User: What is the target?

Expert: It is a Brassicaceae protein containing a katanin p80 subunit C-terminal domain, and the sequence may cover just one domain. The site is mostly helical, with a loop between the helices.

User: The binder is a nanobody, and both chains are numbered sequentially, without an antibody numbering scheme.

Target: MEKMADNAVTADVLVIITERNEILTLDTCTSLLPILTGLIEIDMDQHLSVSLDLLLKLVRMYGSPIYSTLSAPASVGVDIQAKQMLRYSRCFVELEKAKACLPSLSRGGLVAKTVLELNLAFQEVS

Starting nanobody: QVQLVESGGGLVQAGGSLRLSCAASGSTISKYNTGWYRQAPGKQRELVAAITSNGDTAYADSVKGRFTLSRDNAKNTVYLQMNSLKPEDTAVYYCNVFKGGPYWGQGTQVTVSS

Computed backbone of the complex, before any changes:
């Protein structure tokens, strides 16, 4: 009962977040990813599709910047880039944890299609 | 293909020191950003020390002042000197190189006893 109401509120919030690019930043991504990982691990119908949709959006928005920043040779002030490595590494760790949840999903239909898109999106950024 | 081999882990008493090594092959490690991550049981892997391709270093707050990252380009090796070790430093330590994506070693266990 309480868990069911919390999941419905969570799903509504995730839909709003997915629709509003202006609130998606690297720091927001770092904060959202553990939540998405947890919801995907629970594997409940009520919020699985929305969680995967938001994860896909985050991968498409931040996957390339994360990997390119961590892979890039330094071309600007040394202290600034090293501090960015720490910041991007925190998001990278959370992103990799979310990626690791995908193989355990055994759903068909729309969920399976979104997981395929996620796998392709991860391949493109790495 | 980049291959990374960590060594130097072990059991040490709190307050002690260890020096980890990460020997790289298949690529010149100084061309890329490299770092040391650690993962304790039940916790997420975290970056504790990083060195950029141009030699800039950064450290997580939890290890700053106790850990020192260095690089020997002639040996294609990155080191992590760990001093004043605490039980909370207990983890598997992984070396990492980002060359178009992450490459990891197999890790070396560090155990700090109280």
């Amino acid at each position: 009962m309480e868990k069911m109401a919390d999941n419905a509120v969570t799903a509504d919030v995730l839909v709003i977040i997915t629709e509003r690019n202006e609130i998606l930043t690297l720091d927001t991504c770092t904060s959202l990813l553990p939540i998405l990982t947890g919801l995907i691990e629970i594997d409940m119908d009520q919020h699985l599709s929305v969680s995967l949709d938001l994860l896909l959006k985050l991968v498409r928005m931040y996957g390339s910047p994360i990997y390119s920043t961590l892979s890039a040779p330094a071309s600007v002030g040394v202290d600034i880039q090293a501090k960015q490595m720490l910041r991007y590494s925190r998001c990278f760790v959370e992103l990799e944890k979310a990626k690791a949840c995908l193989p355990s999903l055994s759903r068909g239909g729309l969920v399976a299609k979104t997981v395929l898109e996620l796998n392709l999106a991860f391949q493109e950024v790495s | 293909q980049v291959q990374l081999v960590e060594s130097g882990g072990g059991l040490v008493q709190a307050g002690g020191s260890l020096r980890l090594s990460c020997a790289a092959s298949g690529s010149t490690i100084s061309k890329y950003n490299t770092g040391w991550y650690r993962q304790a049981p039940g916790k997420q892997r975290e970056l504790v020390a990083a060195i950029t391709s141009n030699g800039d270093t950064a450290y997580a707050d939890s290890v700053k002042g106790r850990f020192t990252l260095s690089r020997d380009n002639a040996k294609n090796t990155v080191y992590l000197q760990m001093n004043s070790l605490k039980p909370e430093d207990t983890a598997v330590y992984y070396c990492n190189v980002f060359k178009g994506g992450p490459y990891w070693g197999q890790g070396t266990q560090v155990t700090v006893s109280s």

How does it sit?

Expert: All structures and binding effects here are computed, not measured in a laboratory. The nanobody's CDR1 meets the target's backbone at L70 and A72, CDR2 covers target P73, A74 and A82 to L86, and CDR3 lies against target Y67, L70, S71 and F92. Framework residues reach target S89, V93 and E94. Each round mutates the template, the best nanobody so far.

User: What does D56→P/A58→N do in CDR2?

Expert: Computed binding goes down sharply, with no reliable placement. In the template, binder D56 hydrogen-bonds to target A82's backbone, and A58 rests against target A82 and L86. Proline may distort the loop, or polar asparagine may suit that nonpolar patch poorly. The starting design remains the template.

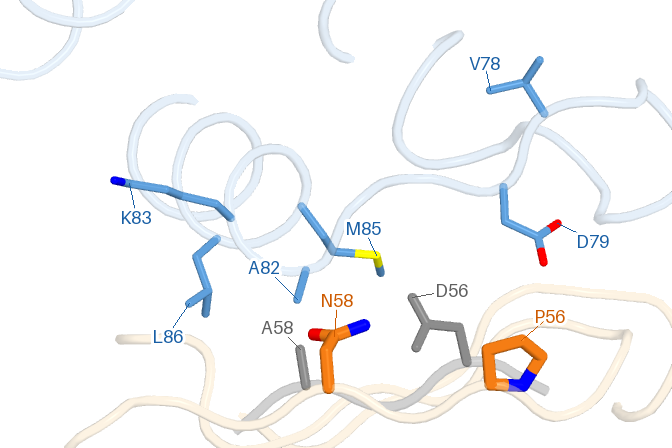
A58→N/D56→P near target A82, M85 and L86, with old side chains gray, new ones orange and target residues blue. The close-ups each come from a single predicted structure, whose polar contacts are dashed; the text follows the consensus of the predictions, so the two can differ.

User: And T52→Y/Y59→L, also in CDR2?

Expert: Predicted affinity increases, making this the template. Binder T52 touched target A82 and M85; the longer tyrosine spans A74, Q81 and M85. Position 59 only grazes target L86 either way. The pose shifts: binder Y37, R45 and L47 gain contacts with target F92, V93 and M85, respectively, while the hydrogen bonds from Y37 and D56 and A58's contact with target L86 disappear. Broader nonpolar packing may outweigh those losses, though neither mutation is isolated.

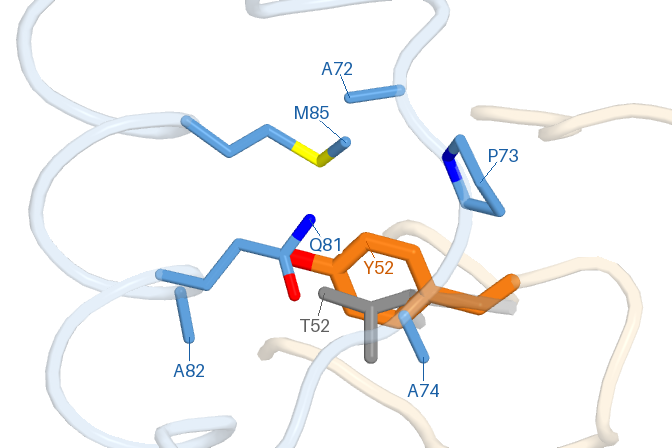
T52→Y beside target A74, Q81, A82 and M85.

User: What about N33→V/Y52→I?

Expert: The pair is predicted to weaken binding greatly, leaving the pose uncertain. In CDR1, valine cannot make N33's side-chain hydrogen bonds to the backbone of target L70 and A72. Isoleucine may also be too short to cover tyrosine's patch. The template stays.

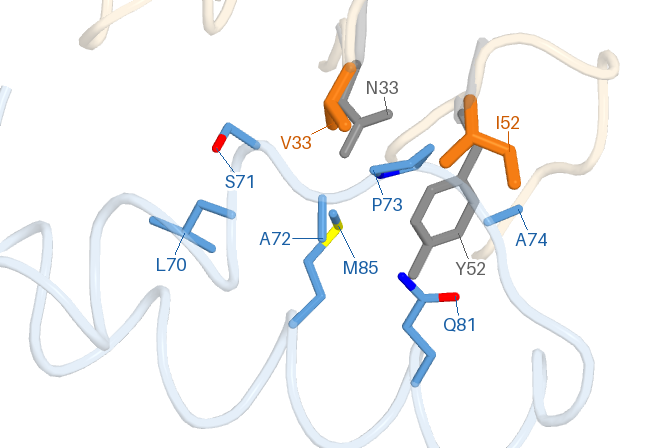
Y52→I/N33→V laid onto the template's pose, near target L70, A72, Q81 and M85.

User: How does N54→D/L59→I fare?

Expert: Predicted affinity is lower, so neither is kept. Binder N54 only brushed target A74; in a different pose, the aspartate contacts target L86 and forms a salt bridge with R90. Position 59 trades a faint touch on target L86 for one on K97. The charge pair apparently does not compensate for leaving the earlier arrangement.

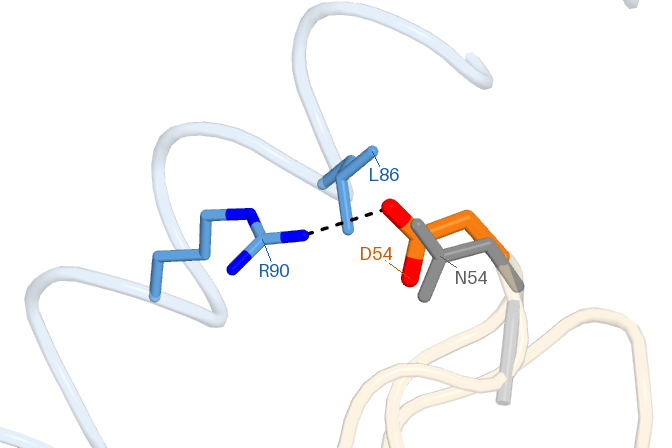
N54→D with target L86 and R90, the old binder laid onto the new pose.

User: What happens with F98→E/G100→S in CDR3?

Expert: Computed binding drops steeply, and no dependable pose emerges. Binder F98 lies against target Y67, L70, S71 and F92, a largely hydrophobic surface where burying a charge is probably costly. G100 merely skims target S126. Both mutations are dropped.

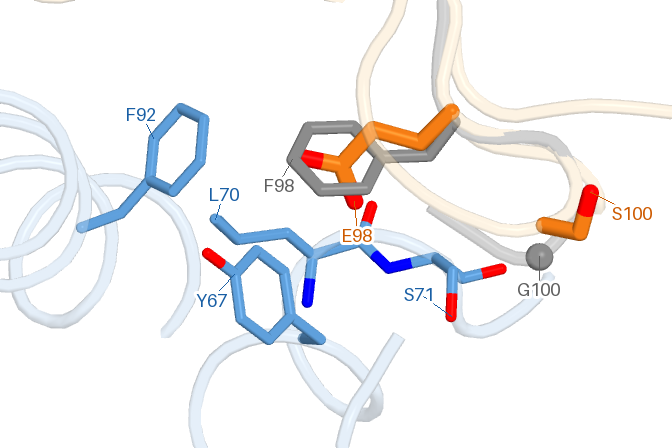
F98→E/G100→S laid onto the template's pose, near target Y67, L70, S71 and F92.

User: And Y52→M/P102→Y?

Expert: This is expected to reduce affinity severely, with the placement unresolved. Methionine lacks the flat ring that covered target A74, Q81 and M85. In CDR3, compact P102 sits against target Y67 and F92, where tyrosine may be too bulky. The template is unchanged.

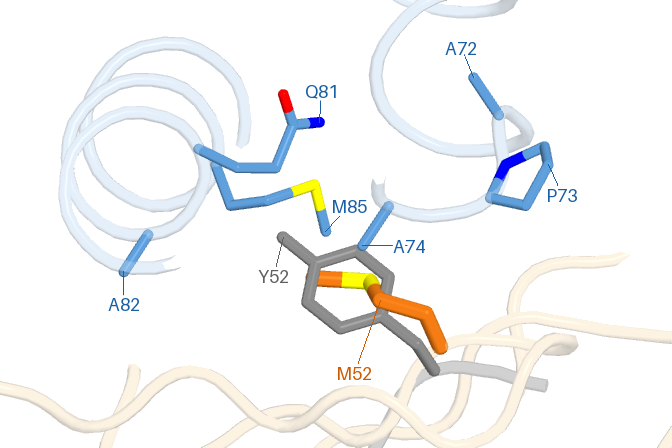
Y52→M beside target A74, Q81 and M85.

User: What does N33→F/N96→D give?

Expert: Predicted affinity is far lower, without a trustworthy pose, so the template holds. Phenylalanine cannot replace N33's hydrogen bonds to the target backbone. Binder N96 in CDR3 hardly reaches target F92, and aspartate would put a charge near that ring. Either could be responsible.

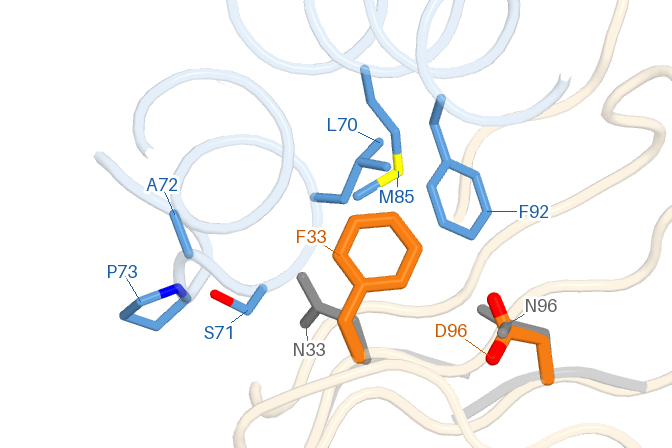
N33→F/N96→D laid onto the template's pose, near target L70, A72 and F92.

User: What about N33→G/N54→F/G100→Q?

Expert: Computed binding falls a long way, and the complex is uncertain. Glycine removes the amide that bonds to target L70 and A72. The other two add bulk where the binder only grazed target A74 and S126. With small and large replacements alike faring poorly at 33, the lost hydrogen bonds are a plausible cause. Nothing carries forward.

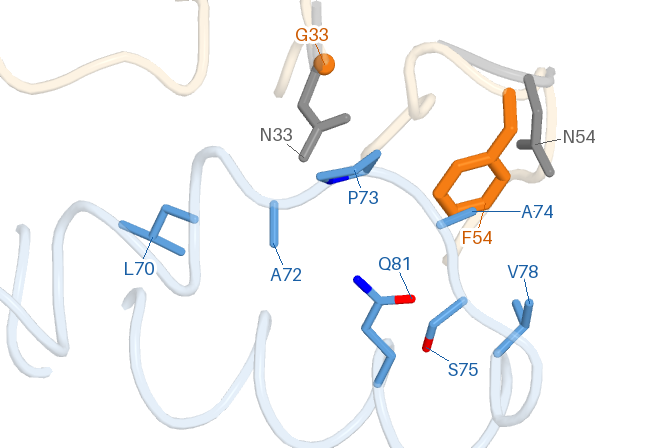
N33→G/N54→F laid onto the template's pose, near target L70, A72 and A74.

User: And G101→N/P102→I in CDR3?

Expert: They are predicted to weaken binding substantially, with no clear pose, and are discarded. Binder G101 has no lasting target contact, while P102 meets target Y67 and F92. Isoleucine is still hydrophobic, so the loop's shape may matter as much as its chemistry.

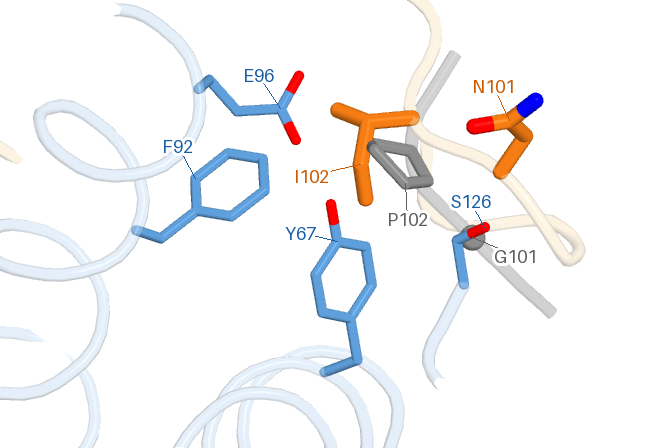
P102→I/G101→N near target Y67, F92, E96 and S126.

User: How about N33→F/D56→G/G100→R?

Expert: Predicted affinity decreases sharply, and the binder has no settled position. N33's backbone partners again lose their amide, D56 gives up the side chain now touching target V78, and a long charged residue replaces the glycine near target S126. Their shares cannot be separated. The template stands.

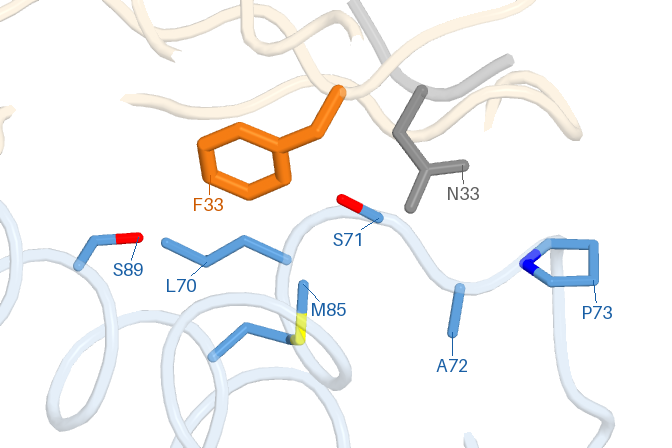
N33→F beside target L70, A72 and M85.

User: What follows from N54→S/F98→S?

Expert: Computed binding goes far down, with no credible pose, so the pair is set aside. Binder N54 contributes little contact at target A74, but small, polar serine at 98 would probably leave target Y67, L70 and F92 poorly covered.

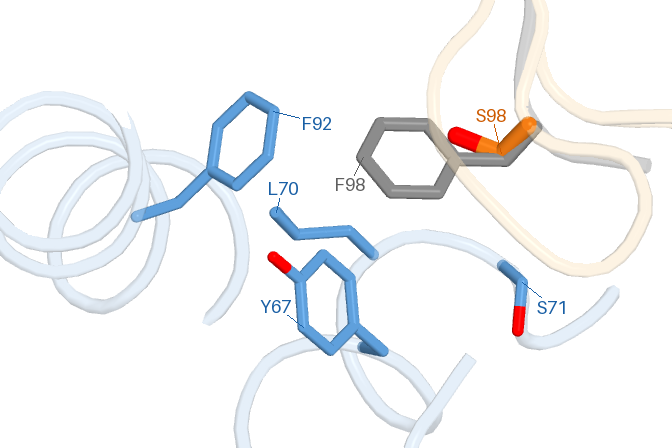
F98→S laid onto the template's pose, near target Y67, L70, S71 and F92.

User: And N54→S/D56→A?

Expert: This is expected to enhance affinity and becomes the template. Binder S54 brushes target A74 as asparagine did. Where D56 rested on target V78, alanine only skims A74 and V78, and binder P102 loses contact with target Y67. The contacts don't explain the gain, though removing a charge beside nonpolar residues may help. Since S54 is tolerated here, F98→S looks the likelier problem in the previous round.

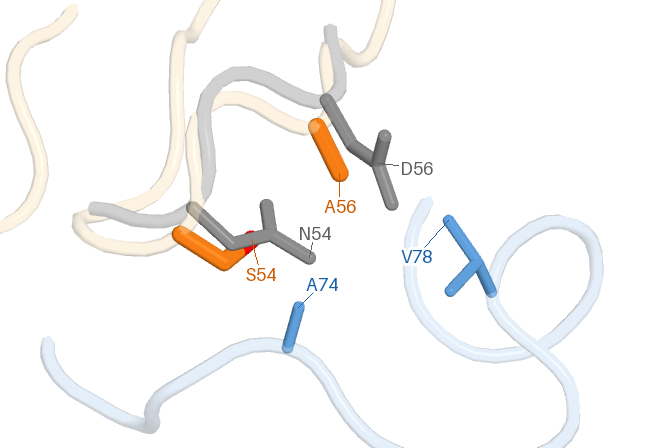
D56→A/N54→S near target A74 and V78.

User: What does S54→N/G101→P do?

Expert: Predicted affinity is higher, and both enter the template. The restored N54 still only grazes target A74. Unlike glycine, P101 lightly touches target S126. Binder P102 regains target Y67, and Y52 picks up target V78. Consecutive prolines may hold CDR3 in a suitable shape, though the reversion could contribute too.

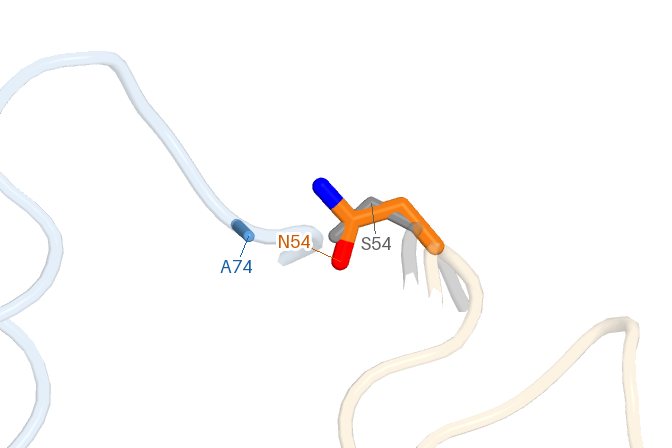
S54→N beside target A74.

User: What about A50→V/A58→T/F98→V?

Expert: Computed binding goes up, and the template takes all three. In CDR2, V50 presses against target M85, which alanine scarcely reached, and T58 keeps the contact with target A82. V98 holds target L70 and S71 but releases F92, which binder N96 now contacts. Binder P102 gains contact with target E96 and W104 hydrogen-bonds to it, while Y52 loses target V78. A smaller hydrophobic residue at 98 may let its neighbors settle closer, but the credit cannot be divided.

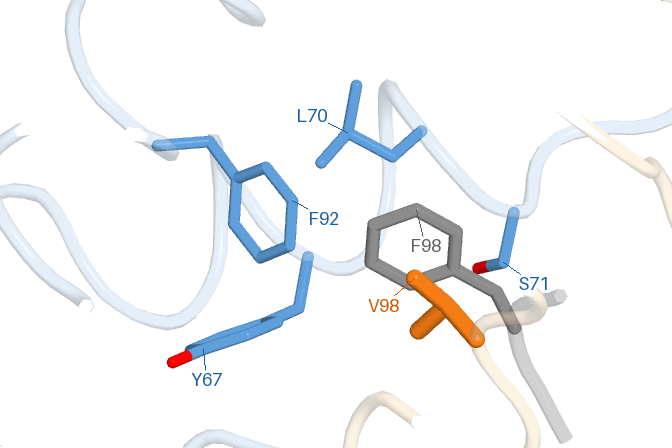
F98→V near target Y67, L70, S71 and F92.

User: And S53→L/G100→E?

Expert: Predicted affinity decreases greatly, with the pose in doubt, so the template stays. Binder S53 in CDR2 and G100 only skim target P73 and S126, respectively, so lost contacts explain little. Larger side chains may crowd these edges, or CDR3 may need glycine's backbone freedom.

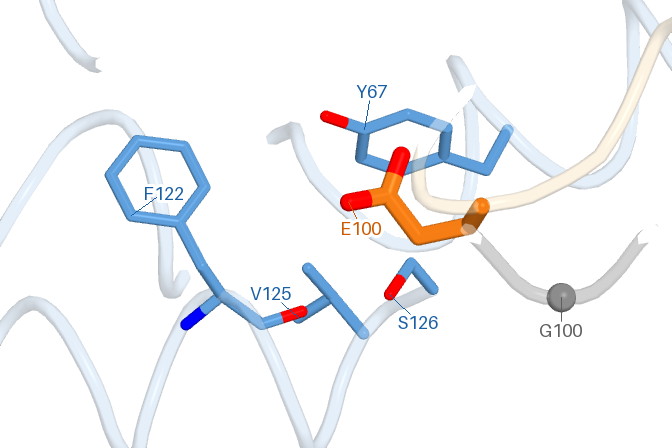
G100→E laid onto the template's pose, near target Y67, F122, V125 and S126.

User: What does P101→S/P102→K give?

Expert: It is expected to reduce affinity heavily, and no firm pose results. Binder P101 brushes target S126, and P102 sits against target Y67, F92 and E96. Lysine could in principle pair with that glutamate, but losing both prolines probably loosens the loop. Neither is kept.

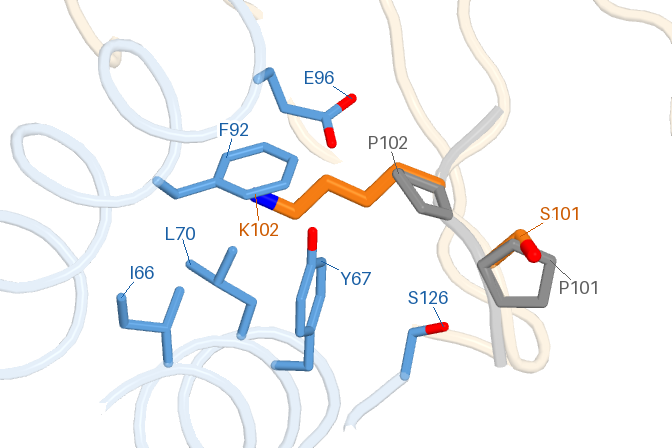
P102→K/P101→S laid onto the template's pose, near target Y67, F92 and E96.

User: Which design is best overall?

Expert: The template carrying A50→V/T52→Y/D56→A/A58→T/Y59→L/F98→V/G101→P. Its predicted affinity is far higher than the starting design's, and its interface is modelled with confidence.

Final nanobody: QVQLVESGGGLVQAGGSLRLSCAASGSTISKYNTGWYRQAPGKQRELVAVIYSNGATTLADSVKGRFTLSRDNAKNTVYLQMNSLKPEDTAVYYCNVVKGPPYWGQGTQVTVSS

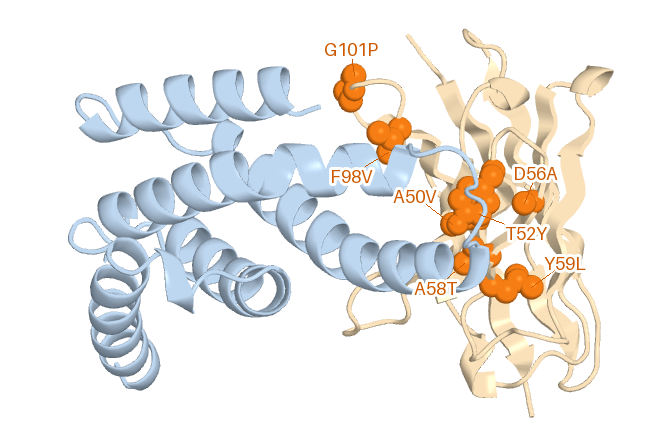
The final complex, with the target pale blue, the binder pale orange and side chains differing from the start as orange spheres.

User: So what does this target want from a binder?

Expert: The predictions favor broad hydrophobic coverage with a few polar anchors. Binder N33 supplies an amide to the backbone of target L70 and A72. Aromatic Y52, V50 and framework L47 surround target M85, with small T58 on target A82 and small, uncharged A56 nearby. Position 98 suits a hydrophobic side chain against target L70 and S71, while P102, preceded by another proline, fits against target Y67 and F92.

The framework matters too: binder Y37, R45 and W104 cover the target's F92 and V93 patch, and Q44 and W104 hydrogen-bond to target E94 and E96, respectively.

The predictions disfavor replacing binder N33, Y52, G100 or P102, putting a polar residue at 98, or introducing aspartate at 54, even though it forms a salt bridge. Each warning is an inference, since those mutations always come with others.